# Mutating a nanobody against a GIY-YIG domain protein

A proline sat at the centre of the binding site, in a loop just ahead of a strand, offering its nonpolar ring beside a positively charged arginine. It belonged to the target, a GIY-YIG domain-containing protein from the Patescibacteria group.

Target sequence: MYFVYFLQSLKNNKVYIGSTEKLPEIRLKEHNEGTNKFTRNNRPLKLVYFEKYFCKQDSTAREKFYKSGFGKMIKKIIIQTINNNAQFQPKADRPMAEVRVLH

Starting nanobody (VHH): QVQLVESGGGSVQAGGSLRLSCAASGVTSSIYLMGWFRQAPGKQREFVAAINTSSGRTYYADSVKGRFTITRDNAKNTMYLQMDSLKPEDTAVYYCNAQLLRRGRPDTSYWGQGTQVTVSS

The predicted pose of the binder on its target:
Amino acid sequence: MYFVYFLQSLKNNKVYIGSTEKLPEIRLKEHNEGTNKFTRNNRPLKLVYFEKYFCKQDSTAREKFYKSGFGKMIKKIIIQTINNNAQFQPKADRPMAEVRVLH
Amino acid sequence: QVQLVESGGGSVQAGGSLRLSCAASGVTSSIYLMGWFRQAPGKQREFVAAINTSSGRTYYADSVKGRFTITRDNAKNTMYLQMDSLKPEDTAVYYCNAQLLRRGRPDTSYWGQGTQVTVSS
């Protein structure tokens, strides 16, 4: 299984997007240990969203999508939906195995 | 399933000190992070400090670093915020927060009801 995940900084609300073969909660712990240079100064982080994919190519493409101009807008909508305590399952341009939203 | 209860707020003159407490109860074993946020009137809620419940690592907003100290009593599931050298800018409602790690799910976030801190010039 492959994951695309969002971590949000409790300090400054910045959102980090990553992909992984690990469980997203394991990656959260590693980021909070300070091992990732892109999130080190934004700690502590929380896991706010993730998507499951069956293949690495799809998860990698989805991560790249969320980092694109249009994808950043979709990410903002997802975060706003989470902040309003609503469940959200965005349509992807590729099959997703599972989408989870923090309620 | 987690309740957070803040206490220790009050009024103090600039340069003074206060100690906030946050007691966690309920199903607390999955809490991996506890912290404090604050909200002044007309402003957005902002991060103050946090502590990792297993490693003890602490995190501070730049505006409070060196003046505030977060600690935790593991035996009582209680977190403290020692606030020294208080400034009028620290005036806000202070909220306790807990982040719970859930297996195969995004984190669950719990909040207290808030405690008022007022710092007069």
């Amino acid at each position: 299984m492959y994951f695309v995940y969002f971590l949000q900084s409790l300090k400054n609300n910045k959102v980090y997007i990553g992909s992984t073969e690990k469980l997203p909660e394991i990656r959260l712990k590693e980021h909070n240990e300070g091992t990732n240079k892109f999130t080190r100064n934004n700690r502590p982080l929380k896991l706010v969203y993730f998507e499951k994919y069956f293949c690495k190519q799809d998860s990698t493409a989805r991560e790249k999508f969320y980092k694109s101009g249009f994808g950043k807008m979709i990410k903002k909508i997802i975060i706003q939906t989470i902040n309003n305590n609503a469940q959200f399952q965005p349509k992807a341009d590729r099959p997703m195995a599972e989408v989870r939203v923090l309620h | 399933q987690v309740q957070l209860v803040e206490s220790g707020g009050g009024s103090v003159q600039a340069g003074g000190s206060l100690r906030l407490s946050c007691a966690a109860s309920g199903v607390t074993s999955s809490i991996y992070l506890m912290g404090w946020f604050r909200q002044a009137p007309g402003k957005q809620r902002e991060f103050v400090a946090a502590i990792n419940t297993s490693s003890g690592r602490t995190y501070y907003a730049d505006s409070v670093k060196g003046r505030f100290t977060i600690t935790r009593d593991n035996a009582k599931n209680t977190m403290y915020l020692q606030m020294d050298s208080l400034k009028p800018e620290d005036t806000a409602v202070y909220y306790c927060n807990a982040q719970l790690l859930r297996r195969g799910r995004p984190d669950t976030s719990y909040w207290g009801q808030g405690t008022q801190v007022t710092v007069s010039s």

All structures and effects on binding were computed, not measured. Residues are numbered sequentially along each chain, not by an antibody convention.

In the starting model, binder Leu33, Phe47 and Tyr59 gathered around that proline, target Pro44. The binder's framework residues Phe37 and Phe47 covered target Leu10, while its CDR3 loop reached the strand at Lys46 and Leu47 and a helix at Glu25. Each mutant was made from, and compared with, the best design so far, called the current lead.

1. L33R, in CDR1, made predicted binding far weaker. Binder Leu33 had rested against target Pro44, whereas the arginine mutant could not be placed reliably on the target. A long, charged side chain was probably a poor partner for the proline ring, particularly with target Lys46 nearby. The starting design remained the current lead.

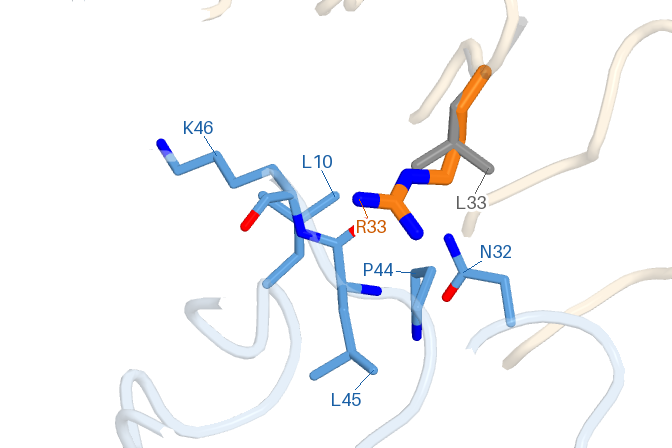
L33R laid onto the earlier pose near target Leu10, Pro44 and Lys46, with the old side chain gray, the new one orange and target residues blue. In every panel, a dashed line is a polar contact in that particular model; some don't hold up in repeat predictions, and the text doesn't count them.

2. Y32G, also in CDR1, was predicted to be strongly deleterious and was dropped. The tyrosine had lain against Leu28 on the target helix, and without it no convincing complex emerged. Glycine offered nothing in place of that contact and may also have made the loop too flexible.

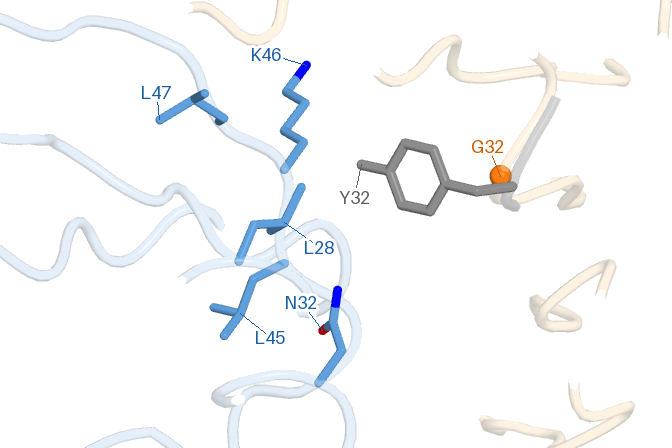
Y32G laid onto the earlier pose, with target Leu28, Asn32 and Leu45.

3. R105M, in CDR3, gave stronger predicted binding and became the current lead. Binder Arg105 had only grazed target Leu47, Phe50 and Arg100. Methionine settled against Phe50, and in the shifted pose binder Pro106 gained a contact with target Leu47. The benefit may have come from this nonpolar packing, from removing a positive charge near a target arginine, or from both.

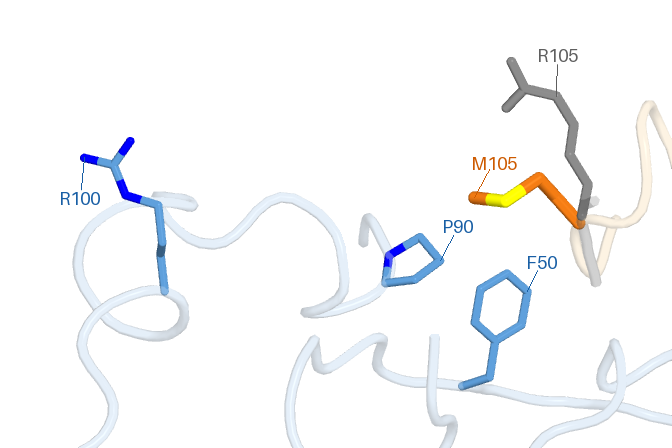
R105M with target Phe50, Pro90 and Arg100.

4. With L33T, predicted binding was much weaker, and the current lead stood. There, binder Leu33 touched both Leu10 and Pro44 of the target, but the mutant had no dependable pose. Threonine is shorter and more polar than leucine, and presumably could not bridge these hydrophobic residues.

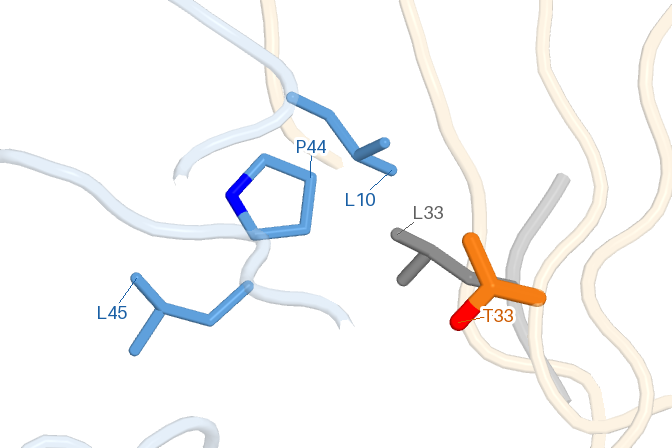
L33T with target Leu10, Pro44 and Leu45.

5. D107T, in CDR3, was predicted to be neutral, so the current lead was unchanged. Binder Asp107 had no persistent target contact in that design. Threonine lay against target Lys46 and Leu47 and hydrogen bonded to the Leu47 backbone. As the pose moved, binder Tyr32 gained a hydrogen bond to the target Leu45 backbone, and binder Leu101 reached target Lys29. However, binder Gln99, Leu101 and Met105 parted from target Lys46, Leu47 and Phe50, respectively, so gains and losses apparently cancelled.

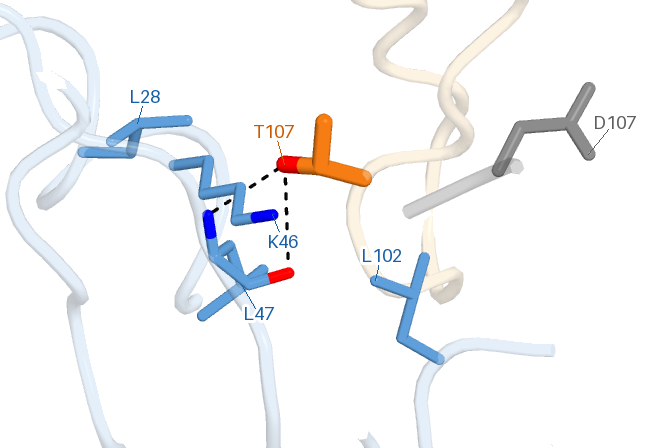
D107T with target Lys46 and Leu47, the old binder laid onto the new pose.

6. R57E, in CDR2, sharply weakened predicted binding and was discarded. Binder Arg57 had stood close to target Arg43, so reversing its charge might have been expected to turn repulsion into attraction. Instead, the mutant found no well-defined position on the target. The contacts did not explain this, though they showed that neighbouring like charges need not mark an easy repair.

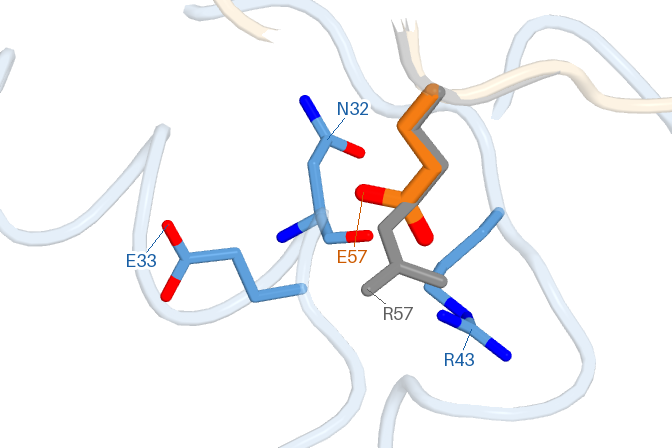
R57E laid onto the earlier pose, with target Asn32, Glu33 and Arg43.

7. N52D, in CDR2, was predicted to be beneficial and joined R105M in the current lead. Neither asparagine nor aspartate made a lasting target contact here, but the pose changed. Binder Asp107 regained its packing and hydrogen bonds with target Leu47, while binder Met105 left target Phe50 and binder Pro106 left target Leu47 and Val48. The effect seemed indirect, perhaps arising from loop shape or from longer-range attraction to a target rich in lysine and arginine.

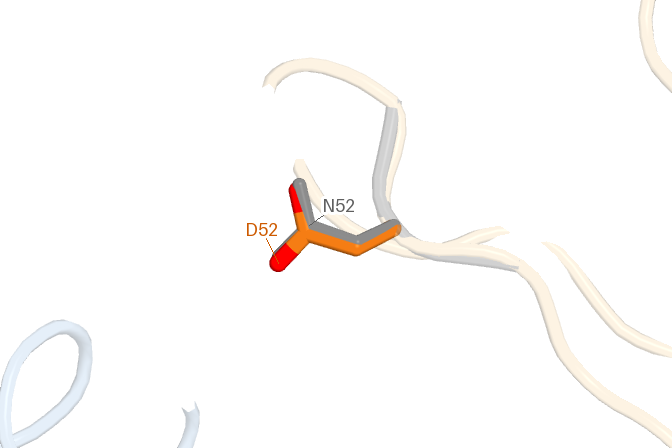
N52D, the old binder laid onto the new pose, with no target residue near enough to draw.

8. Predicted binding was weaker for G104V, in CDR3, which was not kept. The backbone of binder Gly104 had hydrogen bonded to target Glu25, whereas valine merely brushed target Arg100. In the altered pose, binder Thr108 and Ser109 gained backbone bonds to target His103, but binder Asp107 lost its backbone pairing with target Leu47. Binder Leu33 and Pro106 also lost target Leu10 and Phe50, respectively. Glycine probably allowed a loop shape that the branched valine could not adopt.

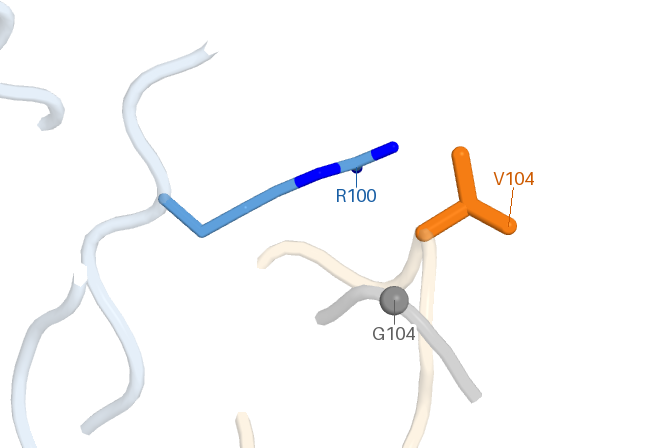
G104V with target Arg100, the old binder laid onto the new pose.

9. D107I was predicted to be deleterious and was set aside. Binder Asp107 had touched target Lys46 and Leu47 and hydrogen bonded to the Leu47 backbone. Isoleucine made nonpolar contacts with target Leu47, Phe50 and Leu102, but none of those bonds. Binder Tyr32 picked up a bond to that backbone as the pose shifted, while binder Pro106 and Ser109 lost their packing against target Phe50 and Asp93. Extra hydrophobic surface apparently did not repay the lost strand pairing.

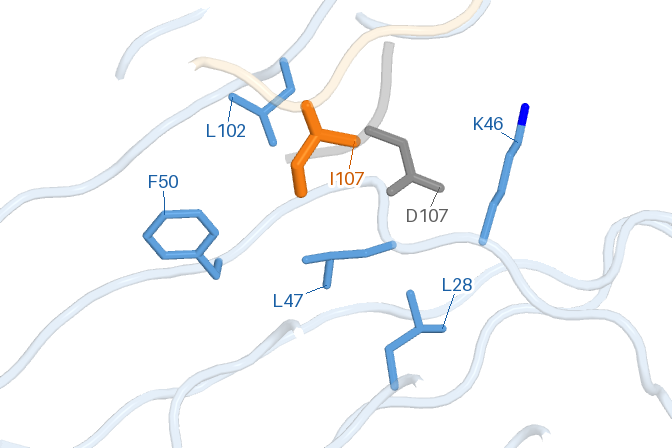
D107I with target Leu47, Phe50 and Leu102.

10. The CDR3 mutation S109L left predicted binding far weaker and was rejected. Binder Ser109 had lain against target Asp93, backbone bonded to backbone, and the leucine mutant yielded no trustworthy complex. A bulky hydrophobic group may have been ill suited to the charged surroundings of target Asp93 and Lys46.

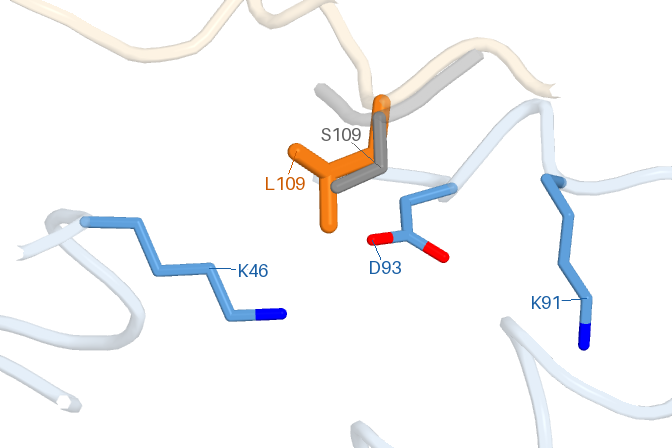
S109L laid onto the earlier pose, with target Lys46, Lys91 and Asp93.

11. L33N was predicted to be highly deleterious, leaving the current lead in place. Where binder Leu33 had spanned target Leu10 and Pro44, asparagine gave no settled arrangement. It resembles leucine in outline but ends in a polar amide. Together with the arginine and threonine mutants, this suggested that the position needed a hydrophobic side chain.

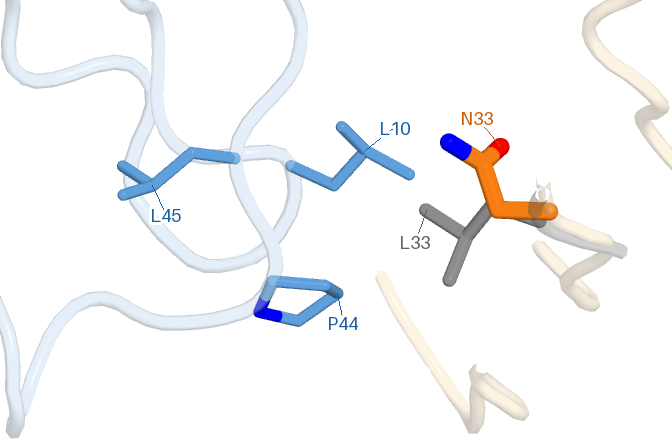
L33N laid onto the earlier pose, with target Leu10, Pro44 and Leu45.

12. D107T, now made in the presence of N52D, strengthened predicted binding and entered the current lead. Threonine kept the aspartate's contacts with target Lys46 and Leu47, including the hydrogen bonds. Elsewhere, binder Tyr32 bonded to the target Leu45 backbone, binder Gln99 met target Leu10, and binder Pro106 met target Val48. Smaller and more polar than isoleucine, threonine seemed to preserve the strand pairing while letting other residues fit more closely. The same mutation had been neutral in mutant 5, so its predicted value depended on the background.

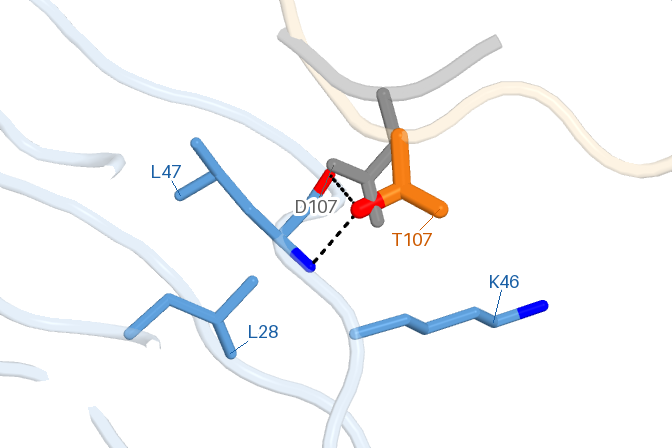
D107T with target Leu28, Lys46 and Leu47.

13. Q99H, in CDR3, resulted in weaker predicted binding and was not adopted. Binder Gln99 had leaned on target Leu10, and histidine touched target Lys46 instead. The flexible glutamine may have fitted beside the leucine better than a rigid ring could.

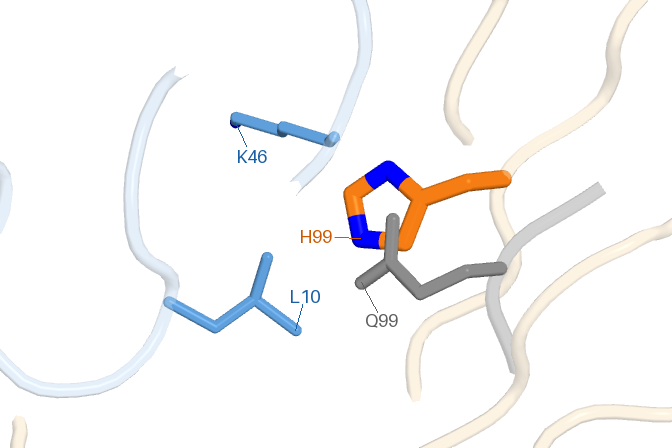
Q99H with target Leu10 and Lys46.

14. S109E left predicted binding essentially unchanged, and serine was retained. In the current lead, binder Ser109 only skimmed target Lys46. Glutamate formed a salt bridge with that lysine, and the pose shifted. The attraction may have done little more than repay the cost of drawing both charges away from water.

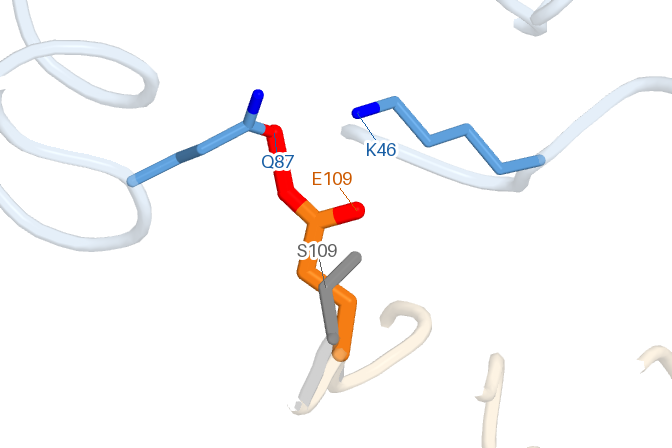
S109E with target Lys46 and Gln87, the old binder laid onto the new pose.

15. For S109W, predicted binding was much weaker, and the mutant was dropped. The serine's light contact with target Lys46 gave way to a complex that could not be modelled with confidence. Since glutamate was tolerated but leucine and tryptophan were not, the likely difficulty was hydrophobic bulk more than length alone.

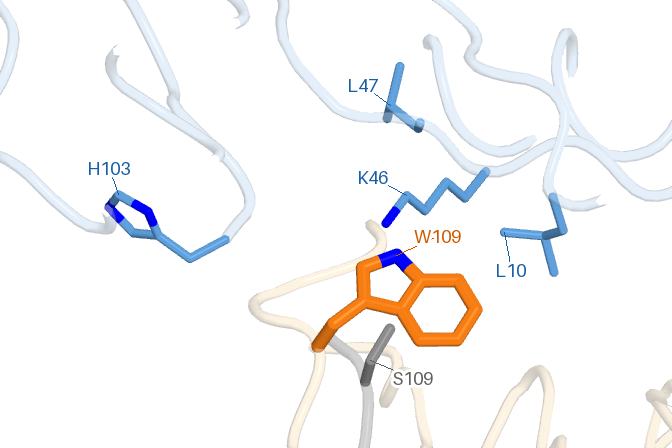
S109W with target Leu10, Lys46, Leu47 and His103.

16. M105S was predicted to be neutral, and methionine stayed. By this stage binder Met105 made only glancing contact with target Leu47 and Phe50, and serine did the same. Methionine packing thus seemed dispensable in this background, hinting that the gain in mutant 3 owed something to removing arginine.

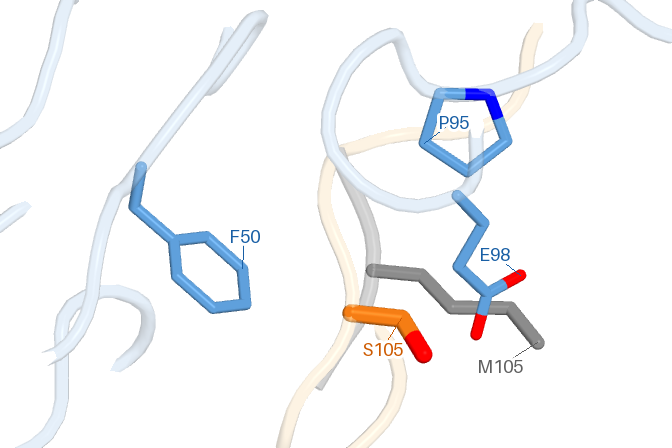
M105S with target Phe50, Pro95 and Glu98.

17. Y32D made little difference to predicted binding and was not carried forward. Binder Tyr32 had covered target Leu28 and hydrogen bonded to the Leu45 backbone. Aspartate instead formed a salt bridge with target Lys29, and in the new pose binder Asp52 did so too. These interactions plausibly made up for the lost ring, as glycine could not in mutant 2.

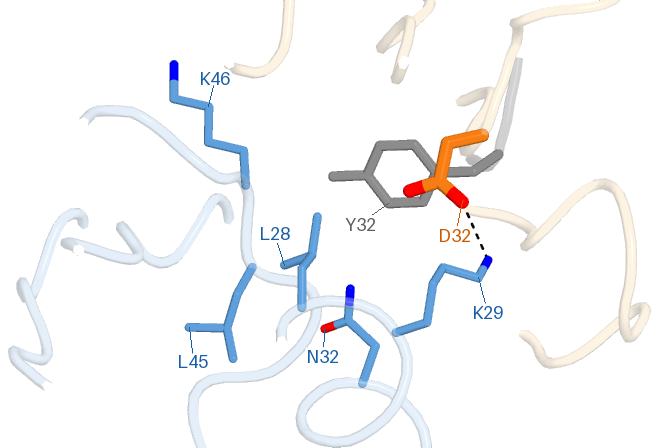
Y32D with target Leu28, Lys29 and Leu45.

18. Predicted binding was about the same with T108I, in CDR3, so the current lead stood. Binder Thr108 had rested on target Asp93, whereas isoleucine had no consistent partner. That contact therefore appeared to contribute little.

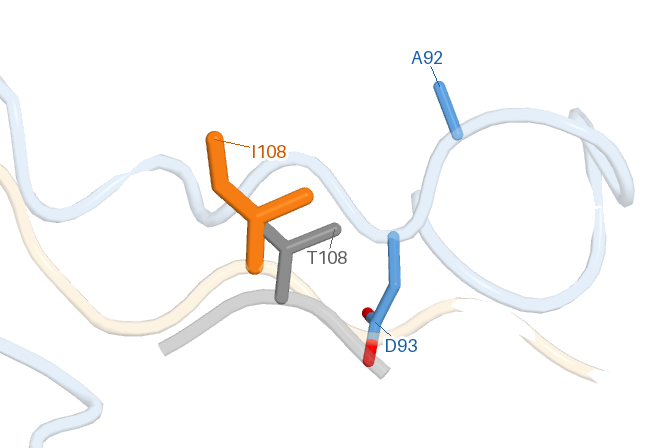
T108I with target Ala92 and Asp93.

The best design overall was mutant 12, which combined N52D, R105M and D107T. Its predicted binding was far stronger than that of the starting nanobody, and its interface was modelled with confidence.

Final sequence: QVQLVESGGGSVQAGGSLRLSCAASGVTSSIYLMGWFRQAPGKQREFVAAIDTSSGRTYYADSVKGRFTITRDNAKNTMYLQMDSLKPEDTAVYYCNAQLLRRGMPTTSYWGQGTQVTVSS

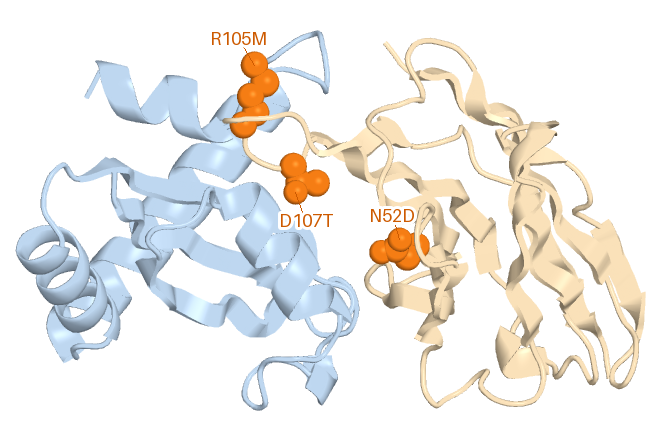
The whole final complex, with the target pale blue, the binder pale orange and the side chains changed by N52D, R105M and D107T as orange spheres.

The predictions favored a binder that covered target Leu10 and Pro44 with hydrophobic and aromatic side chains, supplied by Leu33, Phe37, Phe47 and Tyr59, with a flexible Gln99 alongside. Of the first four, only Leu33 was varied, and every polar or charged replacement was strongly disfavored. They also favored a CDR3 that paired with the target backbone at Leu47, best through a small, polar threonine at binder position 107 with aspartate at 52, and that kept Gly104 facing target Glu25.

Binder position 32 appeared to need a side chain that engaged the target helix, either tyrosine on Leu28 or aspartate on Lys29. An uncharged residue suited binder position 105, position 108 tolerated isoleucine, and position 109 accepted serine or glutamate. Beyond the loss of Leu33, the binder changes to avoid, as modelled, were glycine at 32, charge reversal at 57, histidine at 99, valine at 104, isoleucine at 107 and large hydrophobic side chains at 109.